Edits to an antibody Fv against a bacterial DUF4162 domain-containing protein

Target, DUF4162 domain-containing protein: MEEASQLCDRVAIIDKGKILMEGEPKKLVADNIGTEVVEIRLEDENQDAILEQLNEFNFTYERAGDTLYLFSNNGKELLHSIVDVKHTQLLHRPATMEDLFLKLTGRGLRE

Starting Fv, numbered sequentially along each chain: VH: EVQLQESGPGLVKPGGSLSLSCAASGFTFSLYQMSWVRQTPERGLEWVAYINDYRGRTYAPSTVKGRFTVSRDNAKNTLYLQMNSLTSEDTAVYYCAAIGFSLGNSLAYWGQGTLVTVSS VL: DIQMTQSPASLSASVGDRVTITCRASENINKNLAWYQQKPGKSPKLLVYNADNLEEGVPSRFSGSGSGTDFSLTISSLQPEDFATYYCQHNFKAPWTFGSGTKLEIK

Backbone model:
Amino acid sequence: MEEASQLCDRVAIIDKGKILMEGEPKKLVADNIGTEVVEIRLEDENQDAILEQLNEFNFTYERAGDTLYLFSNNGKELLHSIVDVKHTQLLHRPATMEDLFLKLTGRGLRE
Amino acid sequence: EVQLQESGPGLVKPGGSLSLSCAASGFTFSLYQMSWVRQTPERGLEWVAYINDYRGRTYAPSTVKGRFTVSRDNAKNTLYLQMNSLTSEDTAVYYCAAIGFSLGNSLAYWGQGTLVTVSS
Amino acid sequence: DIQMTQSPASLSASVGDRVTITCRASENINKNLAWYQQKPGKSPKLLVYNADNLEEGVPSRFSGSGSGTDFSLTISSLQPEDFATYYCQHNFKAPWTFGSGTKLEIK
């Protein structure tokens, strides 16, 4: 995902020489992964327990390294459900094109 | 054009089992969370199963939990519902539906529905 | 479980009338509410999401409102194609329950 494409109305997500998606950045993100991300890194690294605890909520997710990324339009409710779980990192933030790339490919953007 | 198409109608005896399928096209199926919803004139619409987009995380309400299992095959763009230990209370039209993230997690796309009859 | 109480169960109205259908949640669901229209023999169709956002292609005579526990769907000037059954549904916490429906009929 290129920084320069954010100065235009449209961007393209390209992986391995092929266009995976194109359109307005915020709309692409919202349509495919929602508007919010909750990132969590657990002391015991048991990501599956978090997914089970959140079973009643509507979200999707991706794993990258030791971090679990939760994609939702209702990140505050997810956060409230898991805030008391022992963690080394917990972050609630807006979703970005980098998050969409992670979801589509299973890996982060290259530096 | 988005299309969701459930398998044809089914007739099964009480205590029996039935598997439904839903073929999807016109959208990137692997990115969509999916649901099954059933309908009768008496009870209206009832959500009966949810499955995440690719990791197989699922949820079902207590009315069908343990009896209904939802699954998906993203390579075949197909959603499944396995229904076991059926009773006459399970007679309904069953819809497959796709959840729209940008639409407040509402059921954005619906199939045409398929009738499941549980009768002696 | 969150209960959705929809009223009225049925409503008779004439073309051109203004009608309002209500939906009440048993607990605060913020704006996590959708409205669906279903015509006889057809599957439901999404009309309104997040309580007050119209789905693309839905006529502007439809409007949703509400937050918390009390929600409504209003049709400002009823057209012949609007005679259908309307359902609300919350999508806050599973199970994601529907209201019992409101059947809108020609007077």

All structures and binding outcomes here are a computer model's predictions, not measurements.

Trial 1. VH D53N with VH N105P gives a poorer predicted binder than the starting design, which remains the parent sequence. In the parent, VH D53 hydrogen-bonds to target T60 and forms a salt bridge with target K103, while VH N105 rests against target N58. The amide cannot form that salt bridge, and proline may constrain CDR-H3. Either could matter, but the model cannot place this variant reliably, so its contacts are unknown.

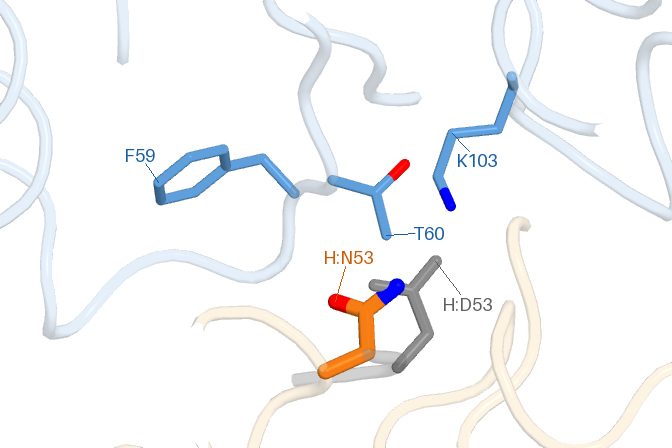
VH D53N near target F59, T60 and K103, with the old side chain gray, the new one orange and target residues blue. Each close-up shows one of several predicted models, with close polar atoms joined by dashes; the discussion ignores those that don't recur across predictions.

Trial 2. VL A94V is a predicted loss and is dropped. VL A94, in CDR-L3, lies against target E56, and their backbones share a hydrogen bond. So close an approach may leave no room for a branched side chain, although the variant has no dependable modelled complex to confirm this.

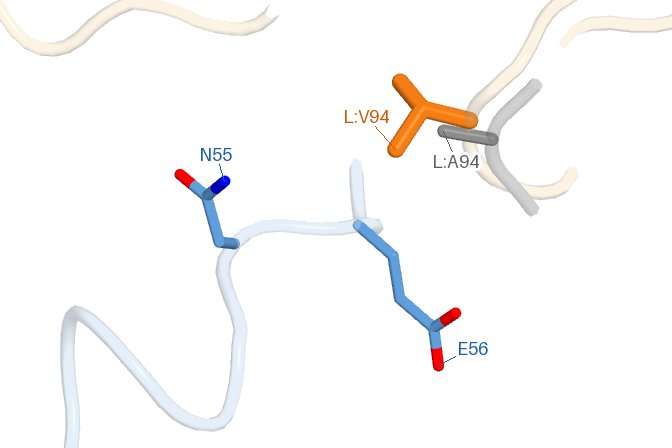
VL A94V beside target N55 and E56.

Trial 3. VH Y54W leaves predicted binding about the same and is not kept. In CDR-H2, the tyrosine hydrogen-bonds to target E62 and leans on target K103, whereas tryptophan only grazes target Y61. New packing of VH L31 against target K103 and VH D53 against target T60 may offset those losses.

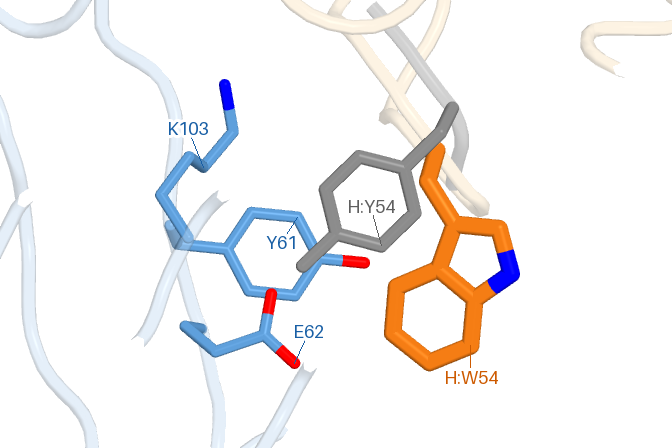
VH Y54W with target Y61, E62 and K103.

Trial 4. With VH R57N, the modelled interaction is essentially unchanged, and the parent sequence stays. The CDR-H2 arginine hydrogen-bonds to the backbone of target N55 and F57 and lies along target F59. The shorter asparagine only brushes target L51, N55 and F59. Other residues may compensate: VH Q33 trades its bond to target N58 for one to the backbone of target F59, which VH F101 now also contacts.

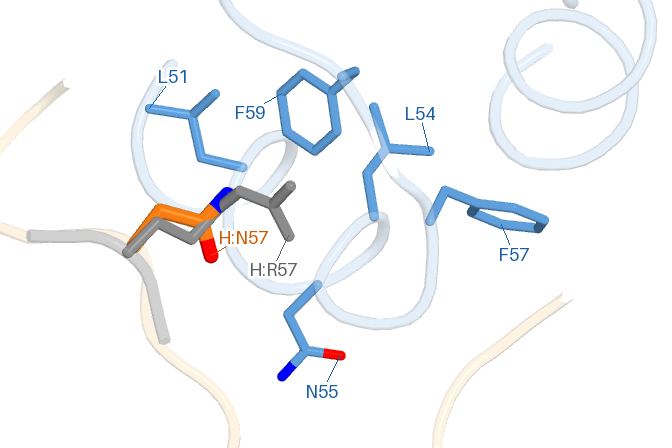
VH R57N among target L51, N55, F57 and F59.

Trial 5. VH Y54R with VH G100N gives a predicted gain, and both edits enter the parent sequence. VH R54 replaces the tyrosine's hydrogen bond to target E62 with a salt bridge. It also hydrogen-bonds to the backbone of target K103, despite lying near that residue's positive charge. In CDR-H3, VH N100 lightly touches target D31, where glycine has no steady contact. Charge pairing with target E62 is a plausible source of the gain, but neither edit is tested alone.

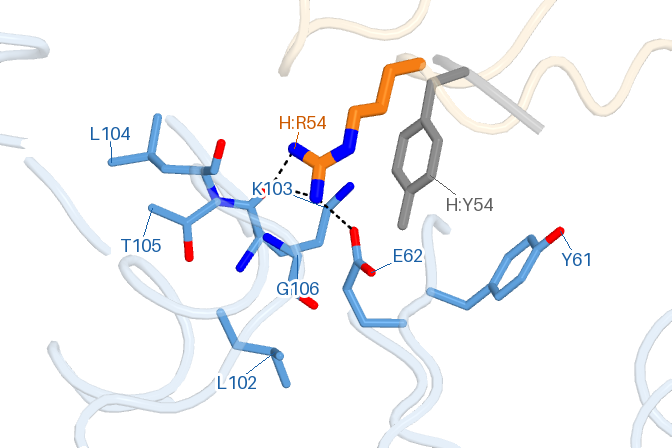
VH Y54R with target Y61, E62 and L102 through G106.

Trial 6. VH N52E and VH Y59T together make no appreciable difference to predicted binding, and neither is carried forward. Both CDR-H2 positions make only glancing contacts in the parent sequence. VH E52 now hydrogen-bonds to target T60 and presses against target T60 and Y61, while VH T59 bonds to target N55. However, VH Q33 loses its hold on target F59 and T60, so the new bonds may simply replace other interactions.

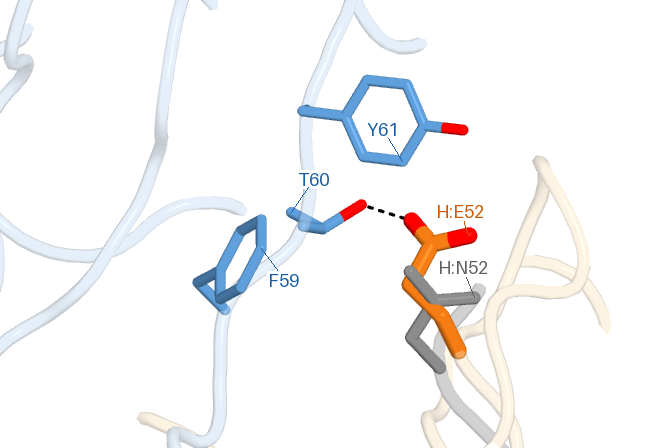
VH N52E next to target F59, T60 and Y61.

Trial 7. VH Y32K makes a better predicted binder and joins the parent sequence. The CDR-H1 tyrosine only skims target D31 and N32, while lysine donates a hydrogen bond to the backbone of target D31. A flexible, positive side chain may suit this acidic spot on a target helix. The edit stands alone and so earns the credit, though its effect may be partly indirect: VH N100 settles against target D31, and VH Y50 gains a bond to target N58.

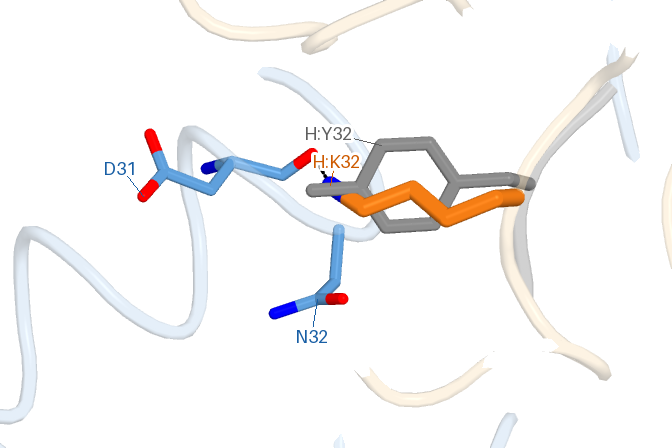
VH Y32K beside target D31 and N32.

Trial 8. With VH L31I and VL N30Y, the modelled interaction gets stronger, and both edits are kept. VH I31 contacts target N32, K103 and L104, just as leucine does. In CDR-L1, VL Y30 packs against target E77 in place of the asparagine's hydrogen bond. New hydrogen bonds also link VH G104 and VH N105 to target N73, and VL N32 to target N74. Better seating on that target loop may explain the gain, which cannot be assigned to either edit.

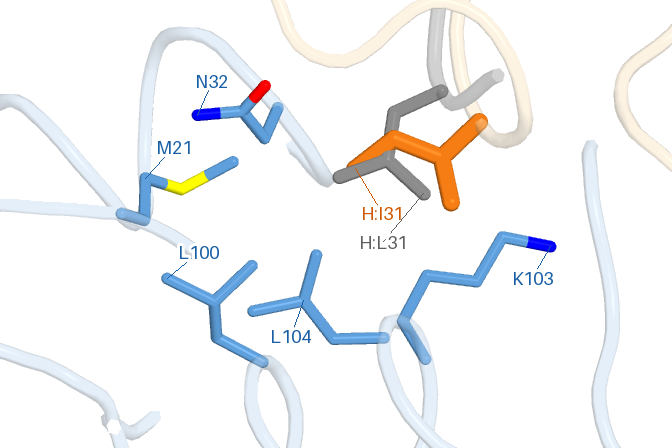
VH L31I among target M21, N32, L100, K103 and L104.

Trial 9. VL E55A makes the Fv less likely to bind, by the model, and is discarded. Neither glutamate nor alanine at this CDR-L2 position has a steady target contact, so direct contacts do not explain the loss. Elsewhere, VH N100 loses its packing against target D31, and VH F101 its backbone bond to that residue. The glutamate may help position CDR-H3 indirectly.

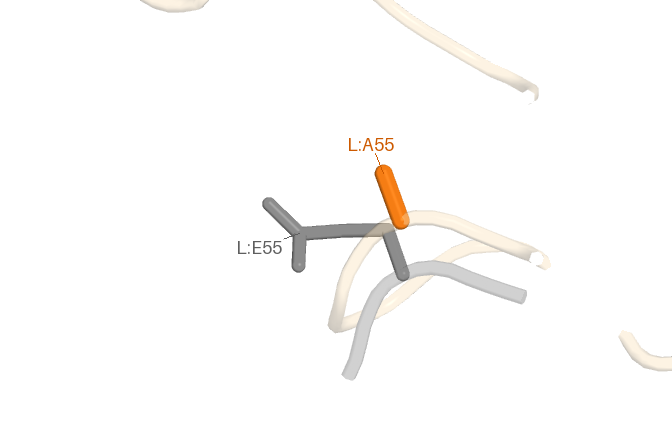
VL E55A, with no target residue near enough to draw.

Trial 10. VH N52D with VH S102G is a predicted loss, so the parent sequence stands. VH N52 hydrogen-bonds to the backbone of target F59 and sits against target T60. Aspartate, which lacks the amide's hydrogen-bond donor, only grazes target Y61. In CDR-H3, VH G102 keeps the backbone bond to target A30 but gives up the serine's packing and its hydrogen bond to target D31. Both edits remove contacts, and either could be responsible.

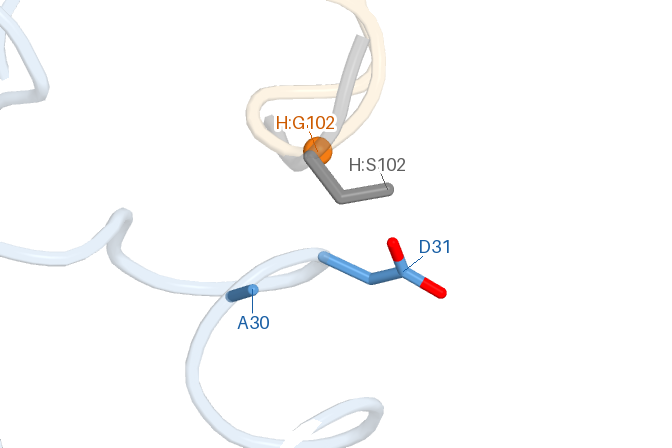
VH S102G beside target A30 and D31.

Trial 11. Combining VH I31L with VH N52D yields a poorer predicted binder, which is set aside. The restored leucine touches the same target residues as isoleucine. VH D52 again lacks the bond to the backbone of target F59, and CDR-H3 loses contacts with target N73. The aspartate is the likelier cause on local contacts, but the pairing does not isolate it.

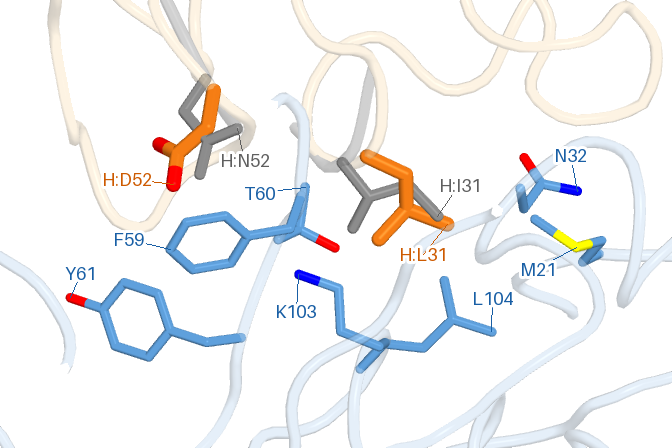
VH I31L and VH N52D with target N32, F59, T60, Y61, K103 and L104.

Trial 12. VH R55L and VL N91Y weaken the modelled interaction and are not kept. In CDR-H2, VH R55 lies against target Y61 and forms a salt bridge with target E62. Leucine touches both but offers no charge. Position 91 of VL, in CDR-L3, has no steady target contact before or after. The missing salt bridge is a reasonable explanation, though an indirect effect of the bulky tyrosine remains possible.

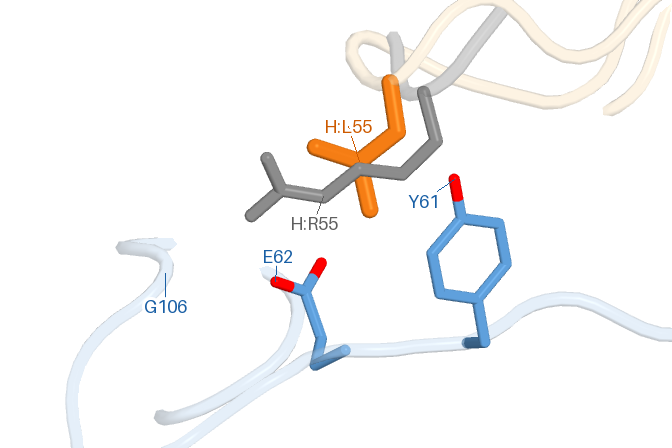
VH R55L near target Y61, E62 and G106.

Trial 13. VH I31L with VL E55A brings a predicted loss, leaving the parent sequence unchanged. VH L31 still meets target N32, K103 and L104, and VL A55 makes no steady contact. As in trial 9, CDR-H3 loosens from the target helix, here at target A30 and D31. Since VL E55A alone gives a comparable loss, this says little about leucine versus isoleucine.

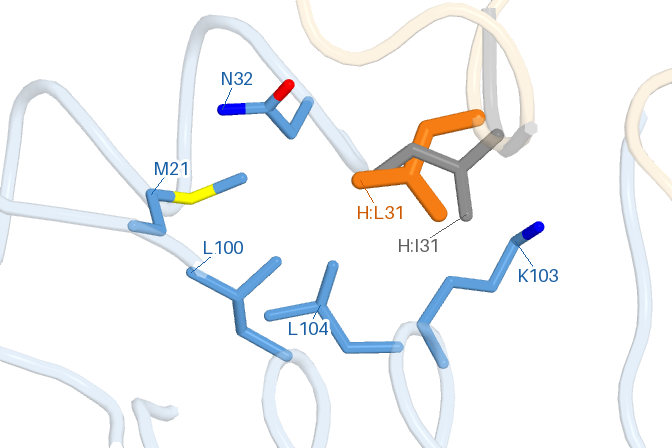
VH I31L among target M21, N32, L100, K103 and L104.

Trial 14. VH N52D with VL E55A produces a large predicted loss and is rejected. VH D52 gives up the contacts with target F59 and T60, and VH Q33 loses those with target N58 and T60. VL A55 again has no steady partner. The drop exceeds that for VL E55A alone, suggesting that the aspartate carries its own cost. Negative charge is unlikely to be the whole reason, because the longer glutamate is tolerated in trial 6, albeit in an earlier parent.

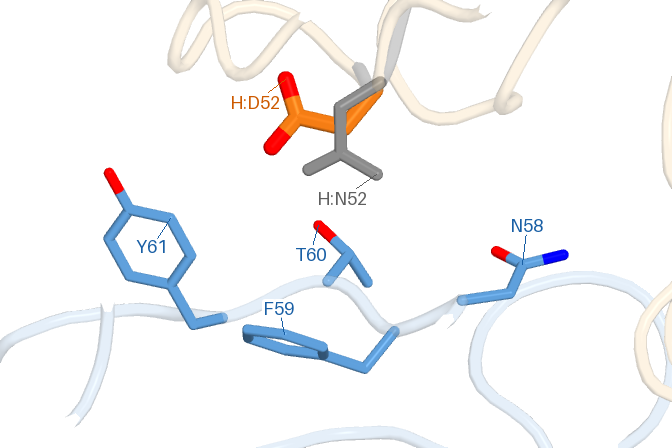
VH N52D alongside target N58, F59, T60 and Y61.

Trial 15. VH R57M with VH N100H is less likely to bind, by the model, and neither edit is retained. Methionine packs against target L51, N55 and F59 but cannot reproduce the arginine's hydrogen bonds to the backbone of target N55, F57 and F59. VH H100 still rests on target D31, although VH F101 loses its backbone bond there. Since VH R57N is neutral in trial 4, losing the arginine's bonds may not be explanation enough, and the histidine or the changed parent may matter.

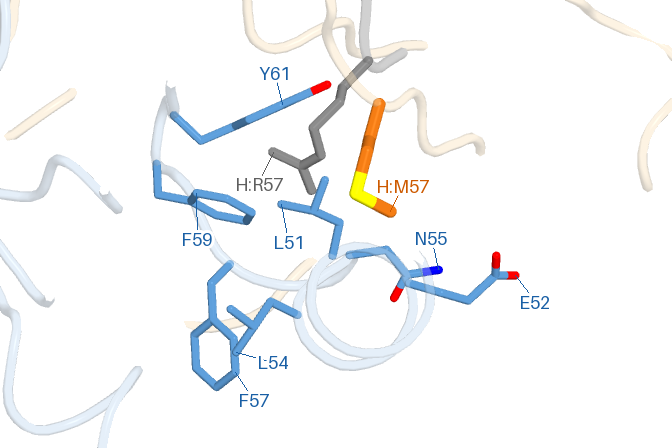
VH R57M with target L51, N55, F57, F59 and Y61.

The best design overall comes from trial 8 and carries VH L31I, Y32K, Y54R and G100N with VL N30Y. It is a far better predicted binder than the starting Fv, and the model has moderate confidence in its interface.

Final Fv: VH: EVQLQESGPGLVKPGGSLSLSCAASGFTFSIKQMSWVRQTPERGLEWVAYINDRRGRTYAPSTVKGRFTVSRDNAKNTLYLQMNSLTSEDTAVYYCAAINFSLGNSLAYWGQGTLVTVSS VL: DIQMTQSPASLSASVGDRVTITCRASENIYKNLAWYQQKPGKSPKLLVYNADNLEEGVPSRFSGSGSGTDFSLTISSLQPEDFATYYCQHNFKAPWTFGSGTKLEIK

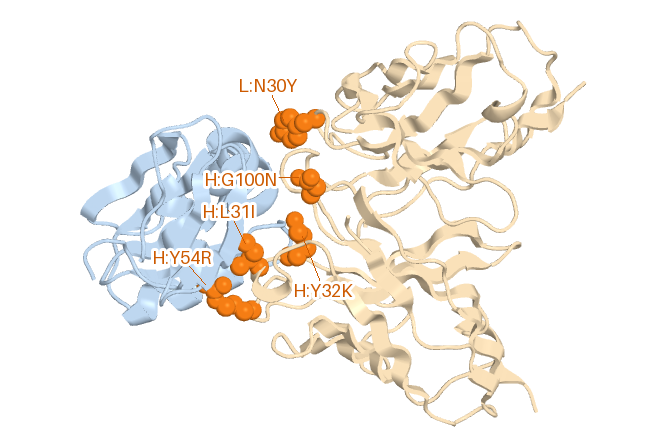
The whole final complex, with the target pale blue, the Fv pale orange and side chains that differ from the start as orange spheres.

Against this target, the predictions favor a CDR-H2 that matches charges and bonds to exposed backbone. Arginines at VH 54 and 55 pair with target E62, and VH D53 pairs with target K103. VH N52 and VH R57 supply hydrogen bonds to the backbone around target F59, though the arginine appears replaceable in the starting design.

Around target A30 to G34, the favored design has an aliphatic side chain at VH 31, small polar ones at VH 100 and 102, and the aromatic VH F101, which also reaches target F71 to N73. Lysine is favored over tyrosine at VH 32, although its backbone bond is not a steady feature of the final complex. VH Q33, Y50 and N105 offer polar groups to target N58. The aromatic VL Y30 and F92 cover target E77, and the small VL A94 meets the backbone of target E56. Several of these roles rest on modelled contacts or paired edits only.

The predictions argue most directly against valine at VL 94 and alanine at VL 55, even though the latter position has no steady target contact. Aspartate at VH 52 is disfavored in every combination tried. On weaker evidence from paired edits, they also favor keeping the charges at VH 53 and 55 and the serine at VH 102, and avoiding proline at VH 105.